Client: My nanobody covers a largely helical surface on a kinesin light chain from Dikarya, with nonpolar side chains in the middle and charged ones around the edge.

The target, possibly a single domain of the protein: MGNLARTYSDQGRLDEAEKLEVQVLDSRKRLLGDKHPDTLLSMGNLAATHRDLDRWQEAEDLATRCFFLRVKVLGKQHPKTLVALNRLVMIYEHNGKPEAAEVLKEGGTLKDASVV

The starting nanobody: QVQLVESGGGLAKPGGSLRLSCVATGTLFRIMPMGWYRQAPGKDRELVAEILPGGYIDYADSVKGRFTISRDDAKNAVYLQMSDLKSEDTAVYYCNIDAPYGRSFFSSSYDYWGQGTRVTVSS

The two are predicted to dock like this:
Amino acid sequence: MGNLARTYSDQGRLDEAEKLEVQVLDSRKRLLGDKHPDTLLSMGNLAATHRDLDRWQEAEDLATRCFFLRVKVLGKQHPKTLVALNRLVMIYEHNGKPEAAEVLKEGGTLKDASVV
Amino acid sequence: QVQLVESGGGLAKPGGSLRLSCVATGTLFRIMPMGWYRQAPGKDRELVAEILPGGYIDYADSVKGRFTISRDDAKNAVYLQMSDLKSEDTAVYYCNIDAPYGRSFFSSSYDYWGQGTRVTVSS
């Protein structure tokens, strides 16, 4: 099952993966709401696909939403919140926002939370 | 140092409208959860509306459909558009940065609050 997600990361298949992931996210928002764990998982997956497609601003928008919702729902030290934090930090660094990335790392307490 | 300055309060009639504004300085506004709280005389402070980075919005049930929160990251501002005002909306309204994290940027032990702006709804 994990190999299917990696297979979709191939060239050409990323565009197909993105299309499907947009539809899944929209459906989960409508049926389950923005805060549901499956909706948040879909946000993270689409953010990663946008990053892999070199669509860094769109990746930033979704990763931001996912991280702050996970903080609200699961707390800042939850493993899934820390995964979302690490993704958002890398995206901010790529997008020329190192001050914001540094604040998130310090405020997100990667050192204190024993980040995996 | 973080400062929050509220404005736009005042006297309104039932059914009327007001627009509250809050301008933040001394912070990286676009990565801050922002909210409006209110405190009526003799009551505890209660959440009115919250807006997270990335655009998630939550409202108290008592104001859904009547109030709208928004943010302008370029102006470091958060707004509360209040419509169909009722006497129970009479309160001091406070702008807040809700810091769900904060060690080197925010203290882990407190939120930032403005001084408040008074809203009075009476005939």

How do they meet?

Consultant: Every structure and binding outcome here comes from computation, not experiment. Numbering runs sequentially along each chain, without an antibody scheme. The binder's Pro33, Leu52, Pro53 and Tyr101 surround target Phe68, while its Leu28 and Ile31 lie against target Val103. Binder Glu50 forms a salt bridge with target Lys72. Each round edits the parent, meaning the best nanobody so far.

Client: The first round puts threonine in place of Leu28, glutamine in place of Asp58 and threonine in place of Ser104. Leu28 rests on target Glu99 and Val103, Asp58 grazes target Lys72, and Ser104 has no stable partner.

Consultant: Predicted binding is far weaker, and no reliable pose emerges. Losing leucine's nonpolar bulk may matter, but the edits can't be separated.

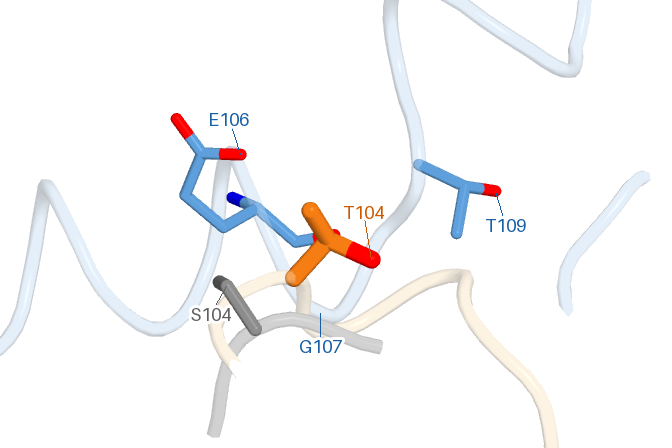
Threonine in place of Ser104, overlaid on the parent's pose near target Glu106, Gly107 and Thr109, with the old side chain gray, the new one orange and target residues blue. Dashes in these pictures mark polar contacts in a single prediction; the text counts only contacts that most of the models share.

Client: What about tyrosine in place of Gly55, a CDR2 residue that just brushes target Arg65?

Consultant: That is predicted to impair binding. The tyrosine finds no lasting partner and the pose moves: binder Ile31 gains target Leu104, but binder Tyr56 loses target Lys72. The loop may need glycine's backbone freedom here.

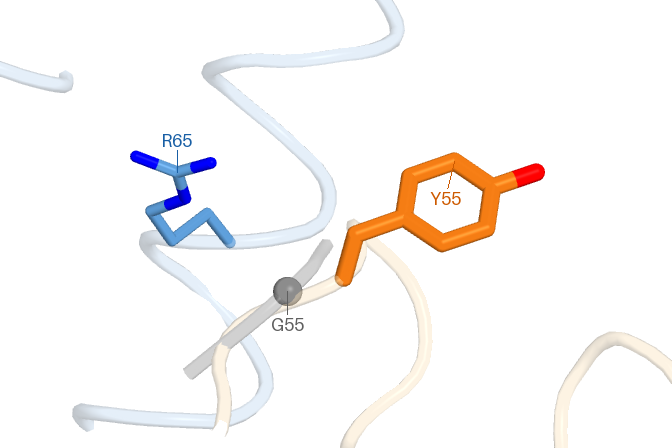
Tyrosine in place of Gly55, with target Arg65.

Client: Next come leucine in place of Pro53, arginine in place of Asp58 and isoleucine in place of Pro100. The prolines lie against target Phe68 and Val71 respectively, and Asp58 is near target Lys72.

Consultant: This variant is predicted to bind much worse, with no dependable placement. Removing prolines could loosen both loops, and arginine could repel the lysine, though neither cause is isolated.

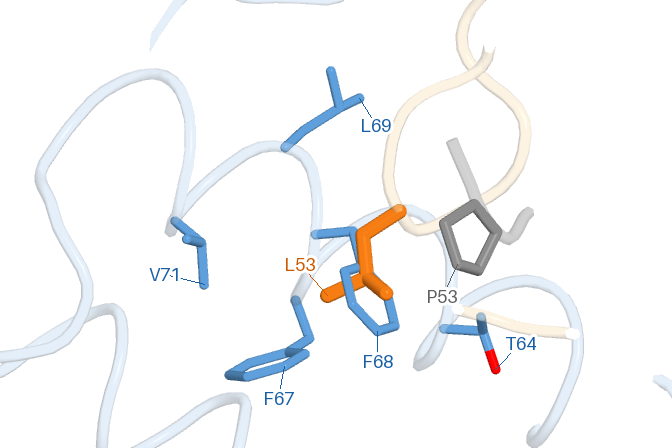
Leucine in place of Pro53, overlaid on the parent's pose by target Phe67, Phe68 and Val71.

Client: And tyrosine in place of Gly54, aspartate in place of Pro100 and histidine in place of Gly102? Gly54's backbone hydrogen-bonds to target Arg65, Pro100 meets target Val71, and Gly102 skims target Lys76 and Gly107.

Consultant: Expect a far weaker binder, whose position is unresolved. Large rings replacing glycines, or a charge against valine, could each be responsible.

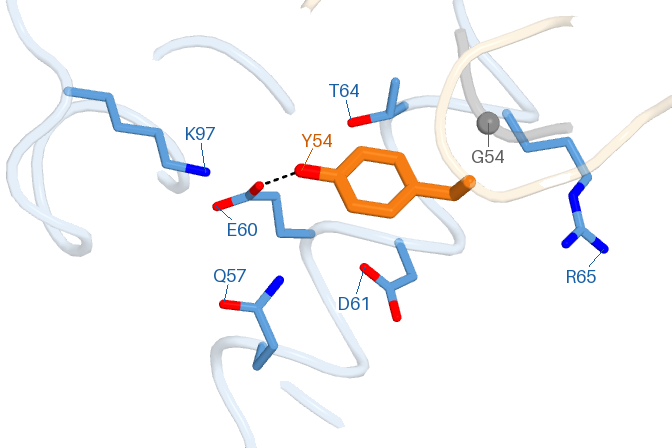
Tyrosine in place of Gly54, with target Asp61, Thr64 and Arg65.

Client: Take valine in place of Leu28 with isoleucine in place of Leu52. The former leucine touches target Glu99 and Val103, the latter target Phe68.

Consultant: The pair is predicted to impair binding severely, leaving no trustworthy pose. Both replacements stay nonpolar but branch closer to the backbone, so shape or reach may matter at one or both sites.

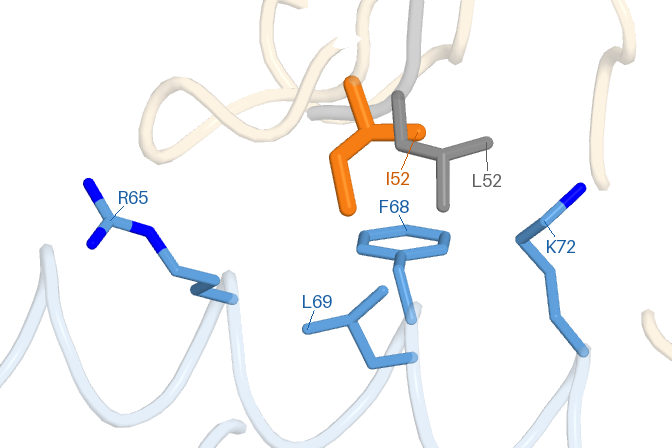
Isoleucine in place of Leu52, with target Phe68, Leu69 and Lys72.

Client: How about glutamine in place of Tyr101, the CDR3 residue lying on target Phe68 and Gly107?

Consultant: It is predicted to bind more weakly. Glutamine holds no steady contact. In the shifted pose, binder Phe105 reaches target Phe67 and Phe68, and binder Leu52 reaches target Leu69, while binder Tyr56 leaves target Lys72. A flexible amide probably covers this nonpolar surface less well than a ring.

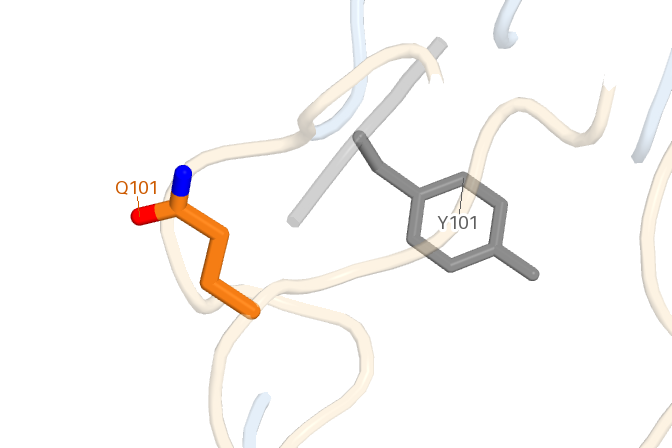
Glutamine in place of Tyr101, with the parent overlaid on the new pose and no target residue near enough to draw.

Client: Suppose we combine valine in place of Leu28, arginine in place of Gly54 and tryptophan in place of Tyr101. The originals contact target Glu99 and Val103, Arg65, and Phe68 and Gly107, respectively.

Consultant: Predicted binding is much weaker, without a credible pose. The new arginine might repel target Arg65, but with three edits together, tryptophan's own effect stays unknown.

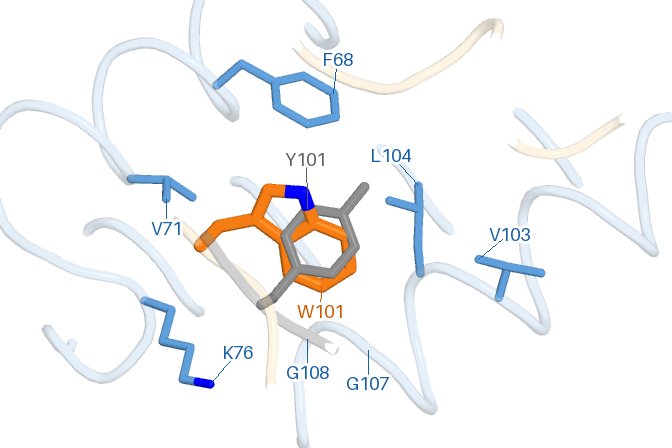
Tryptophan in place of Tyr101, overlaid on the parent's pose among target Phe68, Val71 and Leu104.

Client: Now isoleucine in place of Leu28, leucine in place of Pro33 and isoleucine in place of Leu52. Leu28 sits by target Glu99 and Val103, and the others press on target Phe68.

Consultant: This is predicted to bind far worse, and its placement is uncertain. Reshaping Phe68's surroundings is a plausible cause. Isoleucine at binder position 52 has appeared in both this and an earlier large loss, though never alone.

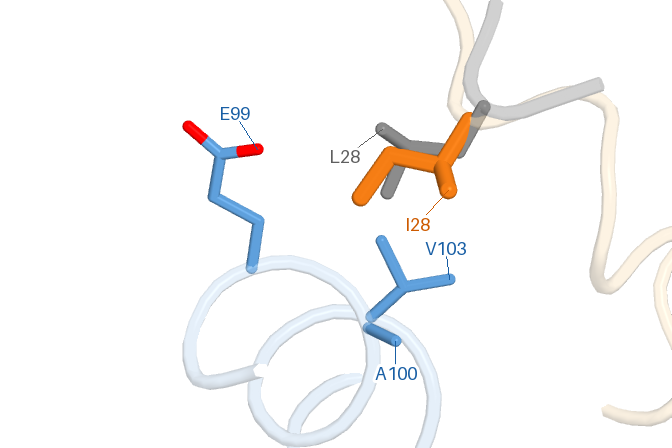
Isoleucine in place of Leu28, with target Glu99, Ala100 and Val103.

Client: What does glutamate in place of Arg30 do? That CDR1 arginine sits close to target Lys97.

Consultant: It is predicted to improve binding, and becomes the parent. The pose adjusts, bringing binder Ile31 onto target Leu104. Glutamate only grazes Lys97, so the likely benefit is relief from having positive charges side by side.

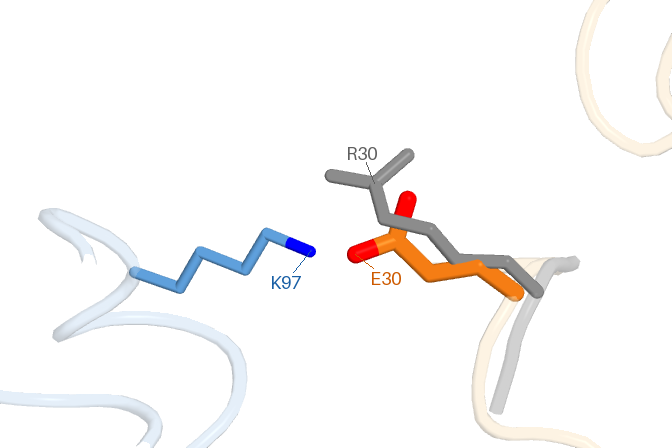
Glutamate in place of Arg30, with target Lys97.

Client: On that parent, try leucine in place of Pro53 alone. The proline rests on target Phe68.

Consultant: This one edit is predicted to impair binding greatly, and no convincing pose remains. Proline's compact ring probably both fits Phe68 and fixes the bend of CDR2.

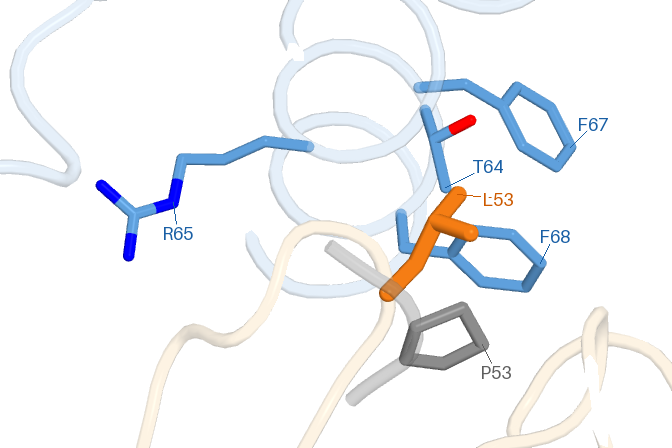
Leucine in place of Pro53, overlaid on the parent's pose by target Thr64, Arg65 and Phe68.

Client: Consider lysine in place of Gly54, leucine in place of Tyr56 and arginine in place of Ser104. The backbones of Gly54 and Ser104 bond to target Arg65 and Lys76 respectively. Tyr56 spans target Asp34, Lys35, Leu69 and Lys72.

Consultant: The variant is expected to be a much weaker binder. The lysine meets target Thr64 and pairs with target Asp61, binder Asp58 pairs with target Lys35, and binder Pro100 picks up target Val71. However, the leucine keeps only Leu69, and both backbone bonds vanish. New salt bridges apparently can't repay those losses.

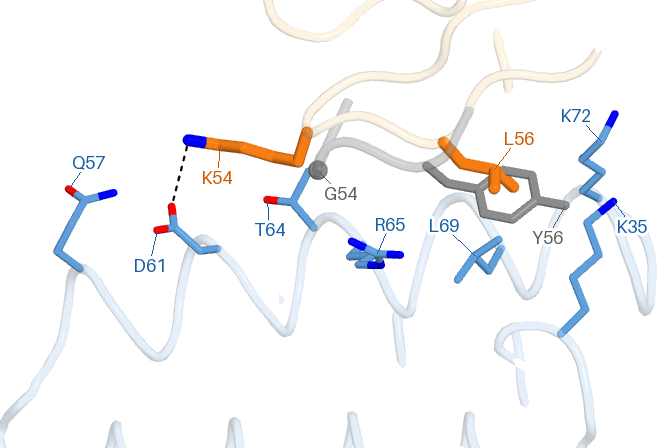
Leucine in place of Tyr56 and lysine in place of Gly54, with target Asp61, Arg65, Leu69 and Lys72.

Client: What of isoleucine in place of Leu28 by itself? The leucine now covers target Glu99, Ala100 and Val103.

Consultant: Predicted binding is about the same, so the parent stays. Isoleucine keeps those partners, suggesting that either shape fits, although a shift brings binder Glu30 near the like charge of target Glu60.

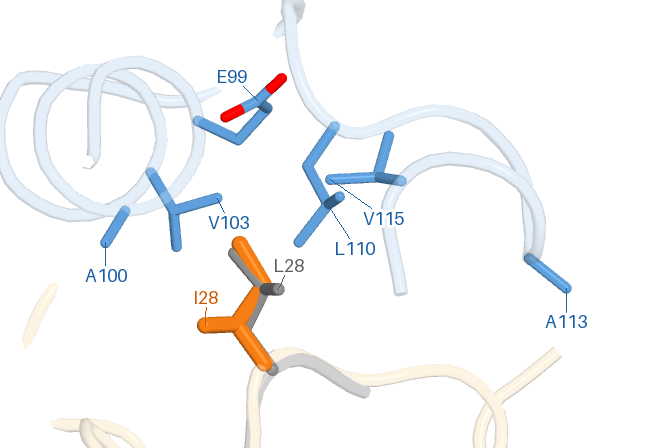
Isoleucine in place of Leu28, with target Glu99, Ala100, Val103 and Leu110.

Client: And threonine in place of Pro53, the residue against target Phe68?

Consultant: It is predicted to bind far more weakly, with no settled pose. Since neither larger, nonpolar leucine nor small, polar threonine substitutes, proline's ring and backbone constraint seem to be what count.

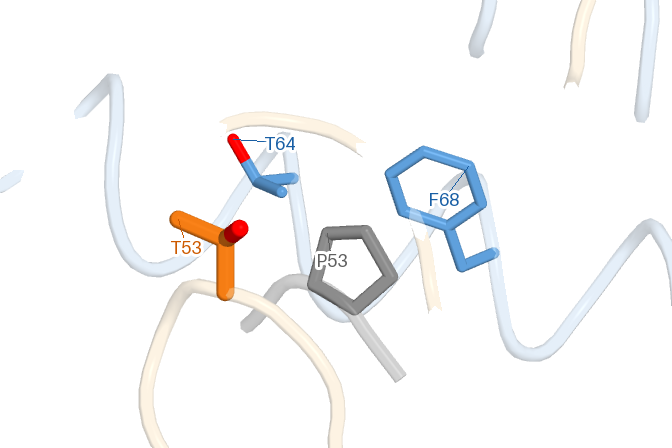
Threonine in place of Pro53, with target Thr64 and Phe68.

Client: Then threonine in place of Tyr110, which leans on target Thr109?

Consultant: Predicted binding is essentially unchanged, and the edit isn't kept. Threonine makes no stable contact, so that peripheral packing probably contributes little.

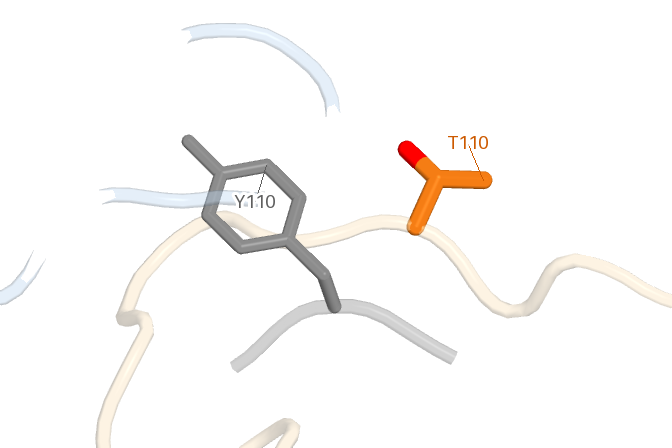
Threonine in place of Tyr110, with the parent overlaid on the new pose and no target residue within drawing range.

Client: Pair isoleucine in place of Leu28 with asparagine in place of Asp98. Leu28 covers target Glu99, Ala100 and Val103, while Asp98 has no regular partner.

Consultant: Together they are predicted to bind more tightly, and both carry forward. Isoleucine retains the same contacts, and binder Glu30 now settles against target Lys97. Isoleucine alone made little difference, which points to the asparagine or the combination. Asparagine has no steady target contact, so any effect is presumably indirect.

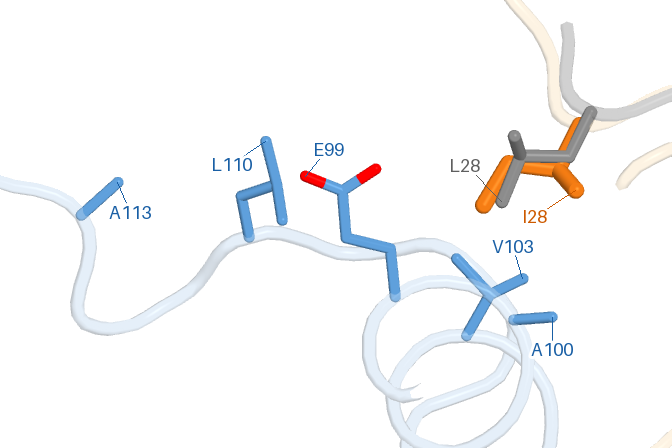
Isoleucine in place of Leu28, with target Glu99, Ala100 and Val103.

Client: Next are glycine in place of Pro53, serine in place of Tyr101 and glutamate in place of Tyr110. Pro53 meets target Phe68. Tyr101 now covers target Phe67, Phe68, Val103, Leu104 and Gly107, and Tyr110 skims target Gly107 and Thr109.

Consultant: Predicted binding is far weaker. Glycine only brushes the target, and serine and glutamate hold nothing steadily. As the pose moves, binder Ile28 loses target Ala100 and binder Glu30 loses target Lys97, while binder Asp58 gains target Lys35 and binder Phe105 gains target Phe67. Given the single edits earlier, positions 53 and 101 are the likelier causes.

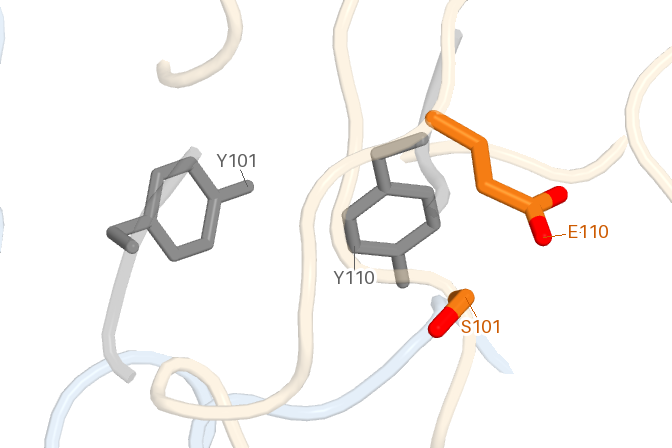
Serine in place of Tyr101 and glutamate in place of Tyr110, with the parent overlaid on the new pose and no target residue close enough to show.

Client: What about proline in place of Met32, which makes only glancing contact with target Val103?

Consultant: That is predicted to bind much worse, with no reliable docking. So faint a contact hardly explains it. Proline may distort the CDR1 backbone between binder Ile31 and Pro33, which both touch the target.

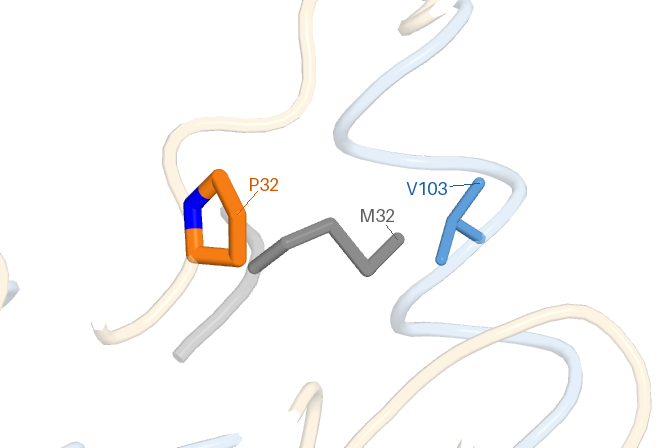
Proline in place of Met32, with target Val103.

Client: Try threonine in place of Ile57, glycine in place of Ser107 and asparagine in place of Asp111. None of the originals touches the target consistently.

Consultant: This is expected to be a stronger binder, and all three edits are kept. Only the glycine reaches the target, grazing Lys76 and the target's own Gly107. The pose shifts: binder Phe105 lands on target Phe68 and Val71, while binder Tyr101 leaves target Phe68 and Leu104. Added flexibility may let CDR3 rearrange, but no single edit can take the credit.

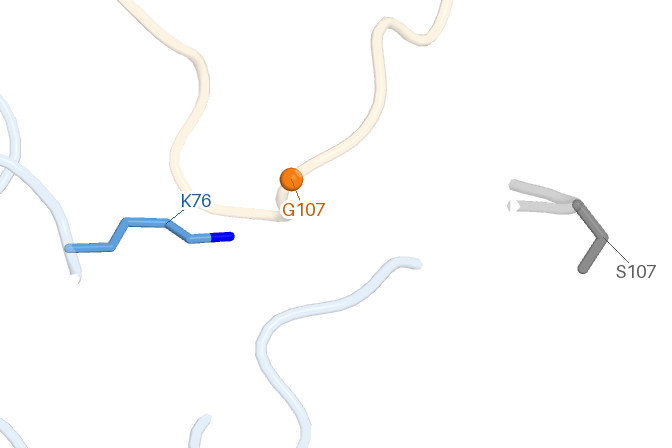
Glycine in place of Ser107, with the parent overlaid on the new pose near target Lys76.

Client: Which design comes out best overall?

Consultant: That one, which is predicted to bind far better than the start and has a confidently modelled interface. It carries Ile28, Glu30, Thr57, Asn98, Gly107 and Asn111.

Its sequence: QVQLVESGGGLAKPGGSLRLSCVATGTIFEIMPMGWYRQAPGKDRELVAEILPGGYTDYADSVKGRFTISRDDAKNAVYLQMSDLKSEDTAVYYCNINAPYGRSFFGSSYNYWGQGTRVTVSS

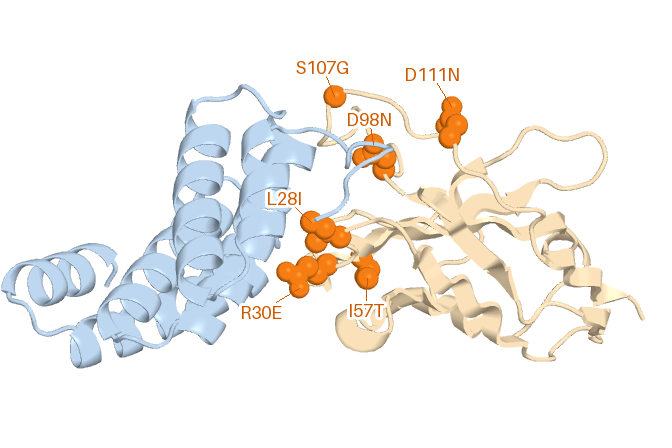
The whole final complex, with the target pale blue, the binder pale orange and side chains that differ from the start as orange spheres.

Client: So what does this target want from a binder?

Consultant: The predictions favor close nonpolar packing around target Phe68, supplied by binder Pro33, Leu52, Pro53 and Phe105, the last also covering target Phe67 and Val71. The neighboring patch, around target Ala100 and Val103, suits leucine or isoleucine at binder position 28, alongside Ile31.

At the edges, they favor glutamate at binder position 30, which ends up salt-bridged to target Lys97 despite the nearby target Glu60. Target Lys72 pairs with binder Glu50 and lies against binder Tyr56 and Tyr101, and binder Gly54 keeps its backbone bond to target Arg65.

They argue against replacing binder Pro53, or putting arginine at position 30, proline at 32, tyrosine at 55 or glutamine at 101. Changes to binder Pro33, Leu52, Gly54 and Tyr56 fare poorly too, but only in combinations, so the case for keeping those is less certain.